# Fitting a helical minibinder to a heme-binding protein

How does a rigid helical binder grip a surface made largely of loops? On this heme-binding protein from Bacteroidota, the site mixes oily side chains with charges and exposed backbone. Covering the former is favorable, but burying a polar group costs energy unless it finds a partner.

Target sequence: MPFNILSVTLEEAMQGVNQIITNASKDGGNPVAVAVVNASGHLIAFQAMDHVVPASIKLAQSKAYSAVVGQKDTINWASFPKNEKTVDFDMRNWTDENFTGFTGGVVIMHNGQVIGGIGVSGRKGKKGDGDLMMQDNELAEYGRDSFFL

Starting binder, 92 residues: GPEEIVERLFREHPSLRRNIHRLAYGFALEQDADREEVREYAEYMAEKFREYLEDNDYEFLGFRFTPDEVDALLDEVIDIFMDAYEDYVEDN

Predicted structure:
């Protein structure tokens, strides 16, 4: 018997992307690119803010893909606070051009299953004190949380 | 010398150099890293690659490496990282 794969819908993906872009547009931070992939890791929604760094176009997609194929948020294998130099090694970083070990990719979960992934790229490093700007991972989490409201 | 197998590896797998470059460039961008931070990351990743090779009988992508060839491979990886950092600086 064939089986079904539960996956995030286009409508849900577009809503998550719009929420992320709206938030990122009002905090004065650097522009971002946002990607959503389905449960199979295929791109279903993408938006890039004007002036986003060109490298972030691919990085956002890679982060979303990596979260799905890794079945967990990318922060769990890319320890990128500047003062922690530990990165779990995964040979896919070097052999799969779509895979990345950087933070900013999160899984979309439904009943214990990964049904898609969100990737955000464009927010560099940590900001200074009192900064209300969300970083890539925080923006991705914000969009993910909007899926379940 | 030991560089010959490394040159052949990257010639037969051109996406490998691009992927390593992309990883290093992305690290610099995502962490707003300076040169020393990229070098430290490069050395860390090279050490992790050495550990991977040791765990896999020194085989990678159909190649088998001697200890001297591993050293040459890791040197090239670090060079790719630092080249990517220079590209990052030029772009940003």
């Amino acid at each position: 018997m064939p089986f079904n794969i539960l996956s995030v819908t286009l409508e849900e993906a577009m809503q998550g992307v719009n929420q992320i872009i709206t938030n990122a547009s009002k905090d004065g931070g650097n522009p971002v690119a946002v990607a959503v992939v389905n449960a199979s890791g295929h791109l279903i929604a993408f938006q890039a803010m004007d002036h986003v760094v060109p490298a972030s176009i691919k990085l956002a997609q890679s982060k979303a893909y990596s979260a799905v194929v890794g079945q967990k948020d990318t922060i769990n294998w890319a320890s990128f606070p500047k003062n922690e130099k530990t990165v779990d090694f995964d040979m896919r970083n070097w052999t799969d051009e779509n895979f990345t070990g950087f933070t900013g990719g999160v899984v979309i979960m439904h009943n214990g299953q990964v049904i898609g992934g969100i990737g955000v790229s464009g927010r560099k490093g940590k900001k200074g004190d009192g900064d209300l700007m969300m970083q890539d991972n925080e923006l991705a989490e914000y969009g993910r949380d909007s899926f379940f409201l | 010398g030991p560089e010959e197998i490394v040159e052949r590896l990257f010639r037969e797998h051109p996406s490998l150099r691009r992927n390593i470059h992309r990883l290093a460039y992305g690290f610099a961008l995502e962490q707003d890293a300076d040169r020393e931070e990229v070098r430290e990351y490069a050395e860390y990743m090279a050490e992790k690659f050495r550990e991977y090779l040791e765990d896999n009988d020194y085989e990678f992508l159909g190649f088998r490496f001697t200890p001297d060839e591993v050293d040459a491979l890791l040197d090239e990886v670090i060079d790719i990282f630092m080249d990517a950092y220079e590209d990052y600086v030029e772009d940003n």

All structures and effects on binding here are computed, not measured. Each round modifies the template, the best design so far, and replacements are carried forward only where stated.

## Round 1: Glu40Gln and Asn92Thr

It would seem that Glu40Gln with Asn92Thr leaves predicted affinity about where it was. Binder position 40 has no steady contact either way. At the binder's tip, Asn92 grazes target Val53 and Lys124, and threonine only Lys124. Both positions appear peripheral.

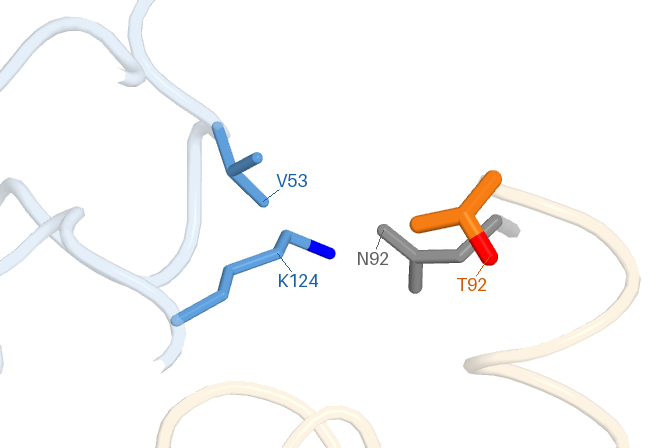
Asn92Thr near target Val53 and Lys124, with the old side chain gray, the new one orange and target residues blue. Each close-up shows one of several predicted models, with close polar atoms joined by dashes; the text follows the consensus of the predictions, so the two can differ.

## Round 2: Leu29His and Met45Gln

The Leu29His, Met45Gln variant has higher predicted affinity than the template. In binder helix 2, Leu29 lies against target Val53 and Lys124, whereas histidine meets Val53 and Ala55. In helix 3, Gln45 keeps methionine's contact with target Phe89 but hydrogen-bonds to Trp94 instead of packing against it. Side chains that both pack and offer polar groups may suit this mixed surface. Both replacements enter the template.

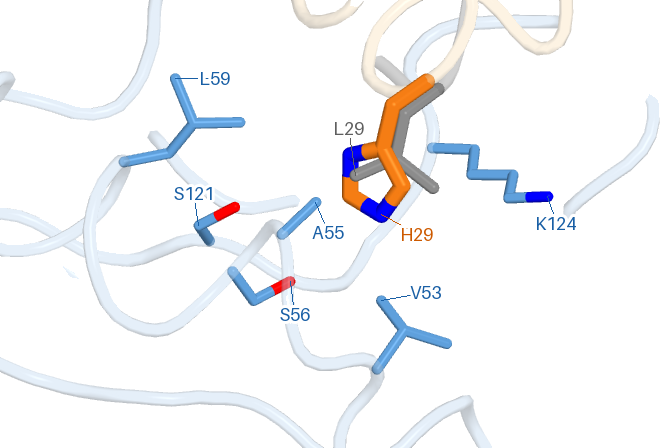
Leu29His among target Val53, Ala55, Ser56 and Lys124.

## Round 3: Lys48Tyr and Phe60Trp

Predicted affinity for the Lys48Tyr, Phe60Trp variant goes down. Tyr48 keeps lysine's contact with target Phe89, adding Val87 and a hydrogen bond to the Lys85 backbone. Trp60 reaches target Trp94 as well as Met91. However, binder Tyr44 loses target Asp88 and binder Tyr52 leaves Phe89, so the larger rings may displace useful neighbors.

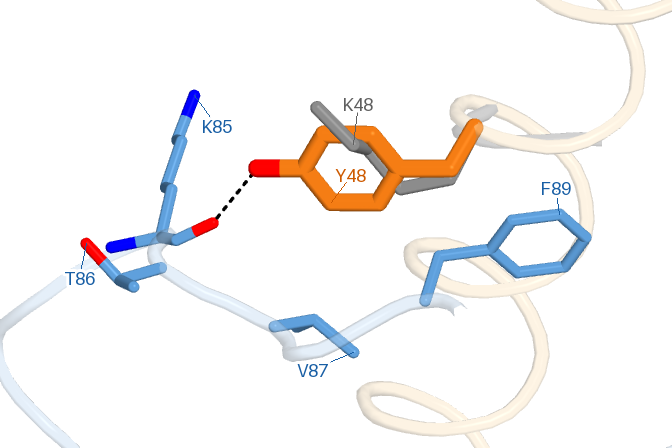
Lys48Tyr beside target Lys85, Val87 and Phe89.

## Round 4: Leu23Tyr and Phe49Leu

Relative to the template, Leu23Tyr with Phe49Leu is expected to bind worse. Tyr23 touches target Asn93 and Phe102, just as leucine does. Leu49 retains target Phe89 and Trp94 but misses Met91, and binder Gln45 loses its bond to Trp94. Leucine may fill this hydrophobic patch less well.

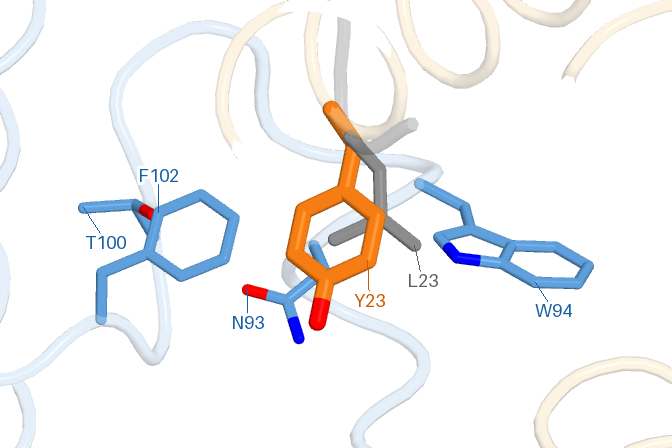
Leu23Tyr near target Asn93, Trp94 and Phe102.

## Round 5: Gly26Asp, Phe27Tyr, His29Glu and Gln45Met

Together, Gly26Asp, Phe27Tyr, His29Glu and Gln45Met seem to leave predicted affinity far lower. Asp26 presses on target Leu59 and Phe102, which glycine only skims, and Tyr27 adds target Phe80. Glu29 loses target Val53, while Met45 cannot reproduce the hydrogen bond to Trp94. Placing carboxylates against oily residues is one plausible cost.

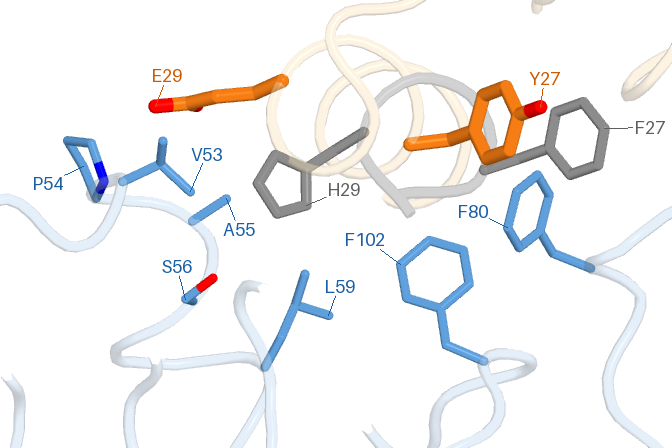
His29Glu and Phe27Tyr near target Val53, Ala55, Phe80 and Phe102.

## Round 6: Leu23Asp, Gln31Asn, Glu54Arg and Thr66Asp

For Leu23Asp with Gln31Asn, Glu54Arg and Thr66Asp, computed affinity is far above the template's. Position 23 trades packing on target Asn93 and Phe102 for packing and a hydrogen bond with Trp94, whose indole NH suits a carboxylate. Binder Gln45 gives up its bond there, while binder Arg22 gains the Asn93 backbone and binder Phe81 reaches Trp94.

Asn31 only brushes target Lys85, and positions 54 and 66 make no steady contact. Asp23 is thus the likeliest contributor, though it is not tested alone. All four enter the template.

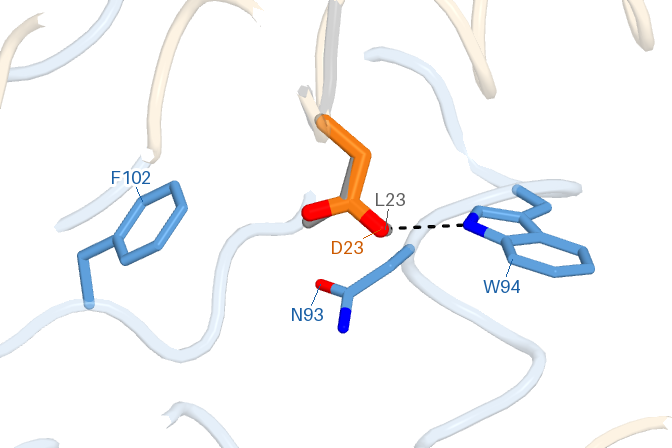
Leu23Asp beside target Asn93, Trp94 and Phe102.

## Round 7: Glu30Pro and Tyr88His

Predicted affinity for the Glu30Pro, Tyr88His variant falls steeply, and the complex cannot be modelled with confidence. In the template, binder Tyr88 merely grazes target Lys124, but Glu30 forms a salt bridge with Lys63, hydrogen-bonds to Ser121 and packs against Leu59 and Phe102. Proline lacks that carboxylate and may also distort helix 2.

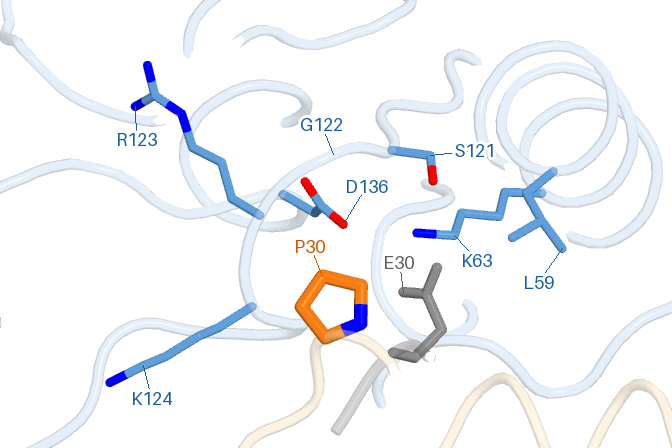
Glu30Pro near target Leu59, Lys63, Ser121 and Asp136.

## Round 8: Ile20Val, Asp32Asn, Glu37Arg and Tyr41Asn

Against the template, Ile20Val, Asp32Asn, Glu37Arg and Tyr41Asn together probably weaken modelled binding. Val20 still touches target Trp94, but Asn32 loses Lys124. Arg37 newly reaches target Glu84 and Lys85, and Asn41 settles on Thr86. These gains may not repay a smaller side chain at Trp94 and a lost negative charge near Lys124.

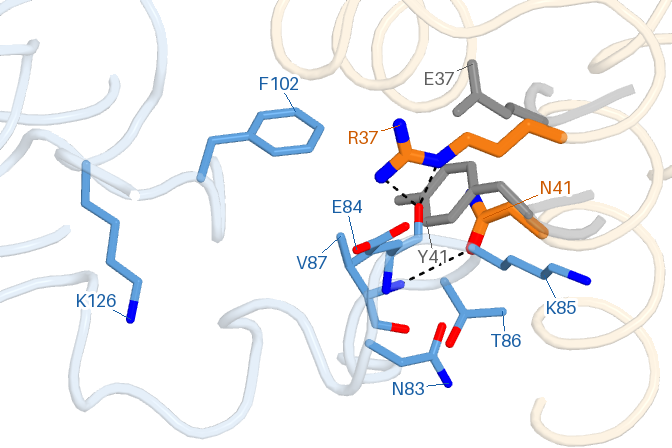
Glu37Arg and Tyr41Asn near target Glu84, Lys85 and Thr86.

## Round 9: Gln45Lys and Phe49Ile

It appears that Gln45Lys with Phe49Ile leaves predicted affinity much lower. Lys45 packs on target Phe89 and Trp94 but lacks the bond that glutamine now makes to the Val87 backbone. Ile49 and binder Tyr52 both lose Phe89. A charge beside aromatic rings and thinner packing could each contribute.

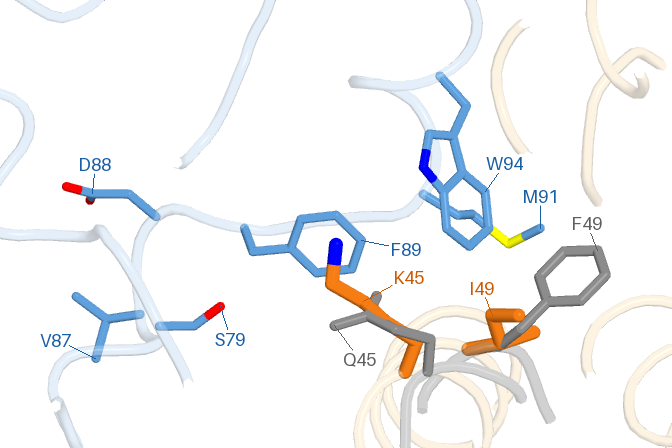
Phe49Ile and Gln45Lys near target Val87, Phe89, Met91 and Trp94.

## Round 10: Gly26Asn and Pro67Glu

The Gly26Asn, Pro67Glu variant roughly matches the template in predicted affinity. Asn26 packs against target Leu59 and Phe102 more fully than glycine, but binder Tyr25 loses Ala55 and binder His29 loses Leu59, perhaps cancelling the gain. Position 67 has no steady contact either way.

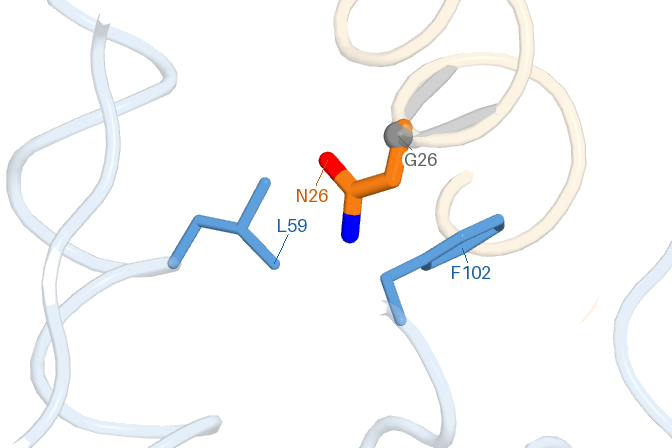
Gly26Asn beside target Leu59 and Phe102.

## Round 11: Phe27Leu, His29Trp, Tyr41Thr and Tyr52Val

Predicted affinity for the Phe27Leu, His29Trp, Tyr41Thr, Tyr52Val variant drops sharply. The template's His29 now touches target Val53, Ala55, Leu59 and Lys124 and hydrogen-bonds to Ser56; tryptophan retains only Val53 and a backbone-mediated bond to Lys124. Leu27 exchanges target Phe102 for Phe80, Thr41 hardly engages, and Val52 keeps Phe89 and Met91. The binder shifts, obscuring individual effects.

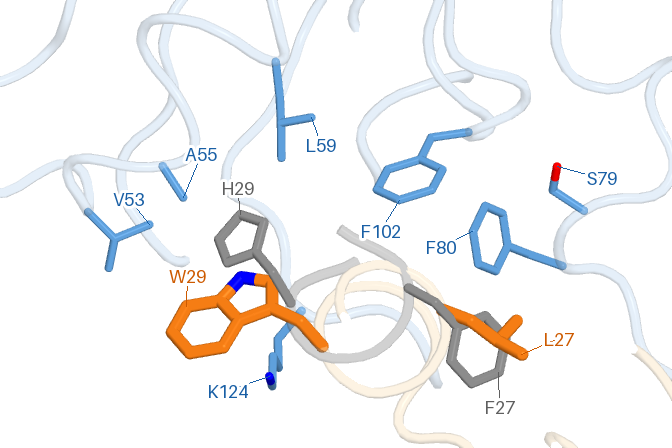
His29Trp and Phe27Leu near target Val53, Phe80, Phe102 and Lys124.

## Round 12: His29Phe and Asn31Phe

Compared with the template, His29Phe with Asn31Phe is predicted to bind less well. Phe29 preserves histidine's packing but cannot hydrogen-bond to target Ser56, and binder Glu30 loses Ser121. Phe31 gains packing on target Lys85, Val87 and Phe102, apparently too little to offset those polar losses.

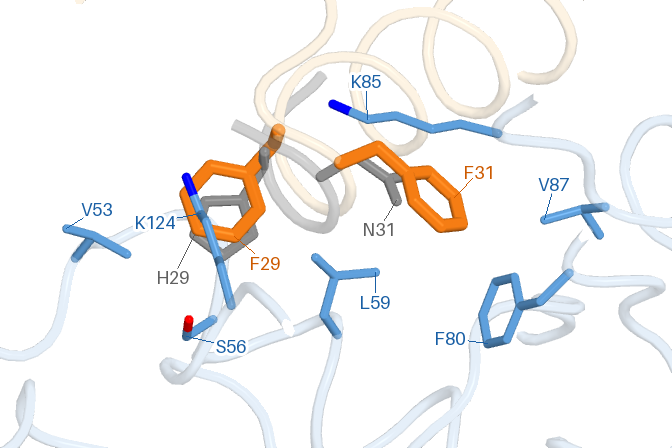
His29Phe and Asn31Phe near target Val53, Ser56, Lys85 and Val87.

## Round 13: Asn19Val and Asp32Tyr

Asn19Val with Asp32Tyr would seem to leave computed affinity far lower. Val19 still touches target Trp94 and Glu97 but lacks asparagine's hydrogen bond to the Trp94 backbone. Binder Leu16 and Asp23 also lose their packing there. Tyr32 keeps target Lys124 and bonds to Asn30, so the loosened grip on Trp94 is the likelier cause.

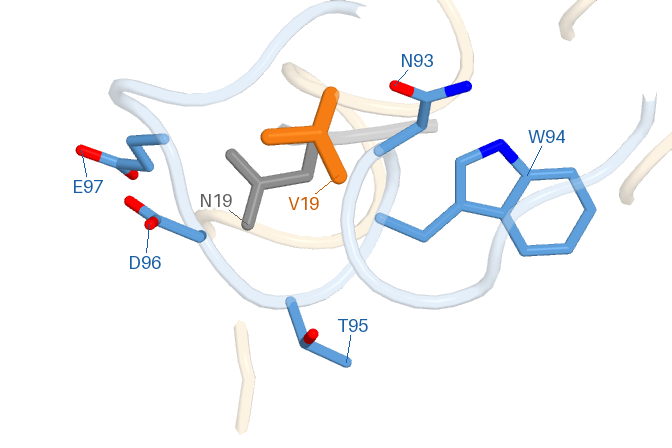
Asn19Val beside target Trp94 and Glu97.

## Round 14: Asn19Phe and Arg22Glu

For the Asn19Phe, Arg22Glu variant, predicted affinity is below the template's. Phe19 adds target Thr95 but forfeits the Trp94 backbone bond. Arg22 hydrogen-bonds to the backbone of target Asn93, Asp96 and Phe99, whereas glutamate pairs with Lys58. The salt bridge apparently cannot compensate for removing hydrogen-bond donors from this loop.

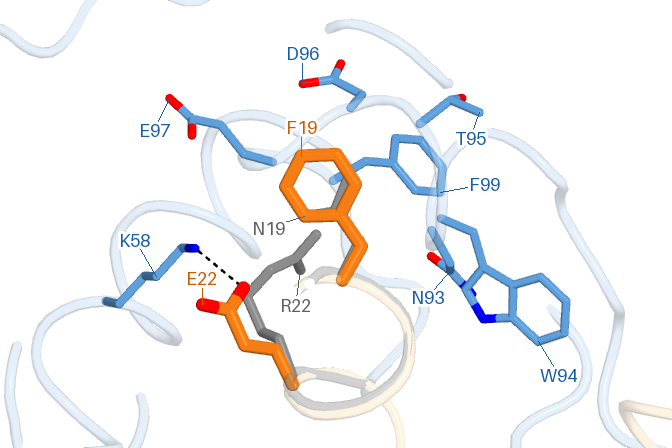
Asn19Phe and Arg22Glu near target Lys58, Asn93, Trp94, Asp96 and Phe99.

## Round 15: Phe49Gln and Tyr52Phe

Predicted affinity for the Phe49Gln, Tyr52Phe variant goes far down. Both positions leave target Phe89 and meet Asp90, with Gln49 bonding to the Met91 backbone. The binder shifts, and its Arg22 loses target Asn93 and Asp96. Packing on Phe89 may help hold the whole interface in register.

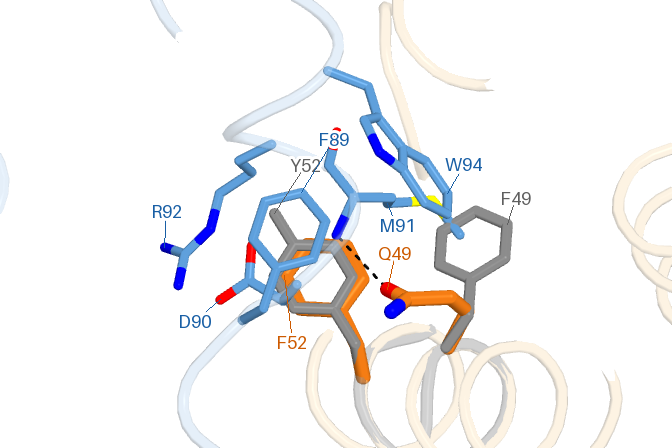
Phe49Gln and Tyr52Phe near target Phe89, Asp90 and Met91, with the old binder laid onto the new pose.

## Round 16: Asp23Asn, Asp32His, Tyr41Lys and Gln45Glu

Relative to the template, Asp23Asn, Asp32His, Tyr41Lys and Gln45Glu together are expected to bind much worse. Asn23 leaves target Trp94 for Asn93, which binder Arg22 loses, and His32 loses Lys124. Glu45 takes over the Trp94 hydrogen bond, and Lys41 the bond to the Val87 backbone. Which residue supplies a bond may therefore matter.

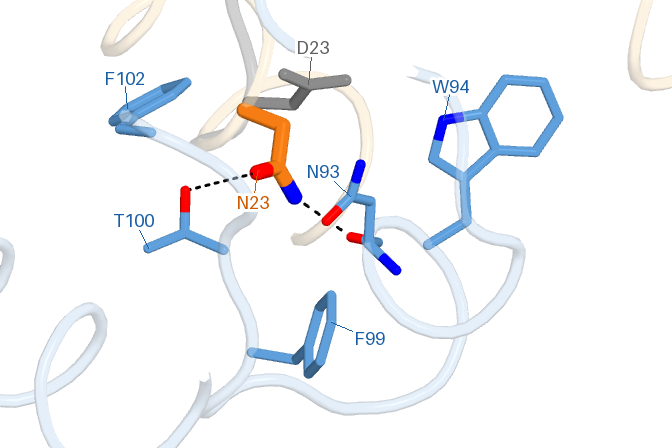
Asp23Asn near target Asn93 and Trp94.

## Round 17: His29Tyr and Tyr44Glu

It seems that His29Tyr with Tyr44Glu leaves predicted affinity much lower. Tyr29 preserves the bond to target Ser56 but loses Ala55. Binder Tyr44 packs on target Lys82 and Thr86 and hydrogen-bonds to Asp88; glutamate makes no steady contact, and Asp88 may repel it.

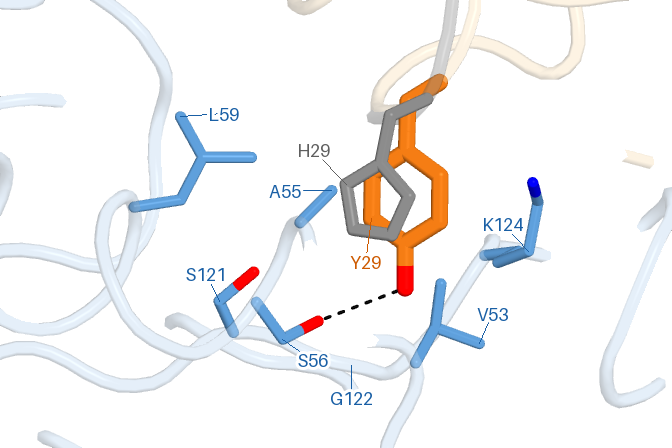
His29Tyr among target Val53, Ala55, Ser56 and Leu59.

## Round 18: Glu7Arg, His29Phe, Asn31Leu and Phe49Arg

The Glu7Arg, His29Phe, Asn31Leu, Phe49Arg variant lies far below the template in predicted affinity. Positions 7 and 31 contribute little or no contact, and Phe29 again lacks the bond to target Ser56. Arg49 misses target Met91 and brings a charge against Phe89 and Trp94, which may explain why binder Asp23 loses Trp94.

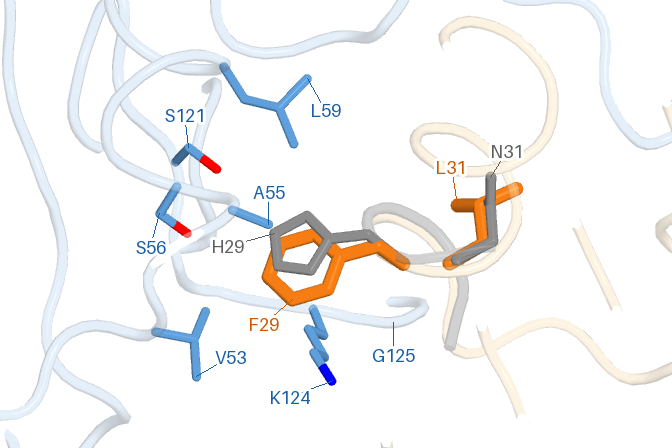
His29Phe and Asn31Leu near target Val53, Ser56, Lys124 and Gly125.

## What this target wants from a binder

The best design is the round 6 template, carrying Leu23Asp, Leu29His, Gln31Asn, Met45Gln, Glu54Arg and Thr66Asp. Its interface is modelled confidently, and it is predicted to bind far better than the start.

Final sequence: GPEEIVERLFREHPSLRRNIHRDAYGFAHENDADREEVREYAEYQAEKFREYLRDNDYEFLGFRFDPDEVDALLDEVIDIFMDAYEDYVEDN

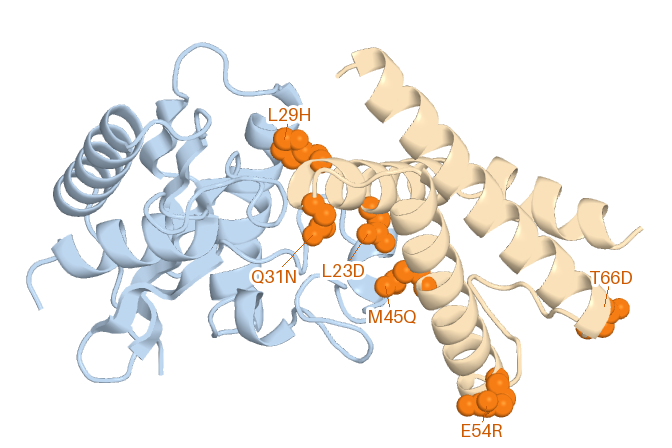
The final complex, with the target pale blue, the binder pale orange and side chains that differ from the start as orange spheres.

The predictions favor surrounding target Trp94 with hydrophobic binder residues (Leu16, Ile20, Phe49, Val77 and Phe81) and giving it an acceptor, Asp23. Binder Asn19 and Arg22 donate hydrogen bonds to the backbone of that loop, while aromatic Phe49 and Tyr52 cover target Phe89 and Met91.

Elsewhere they favor binder Phe27 against target Phe102, a compact polar ring at 29 beside Ser56, and a carboxylate at 30 for Lys63 and Ser121. Binder Tyr44 and neutral Gln45 hold the loop around target Asp88.

Since replacements always come in groups, these assignments remain inferences. The predictions argue against proline at binder position 30, smaller or charged residues at 49, larger rings at 29, and giving up well-placed hydrogen bonds for extra packing.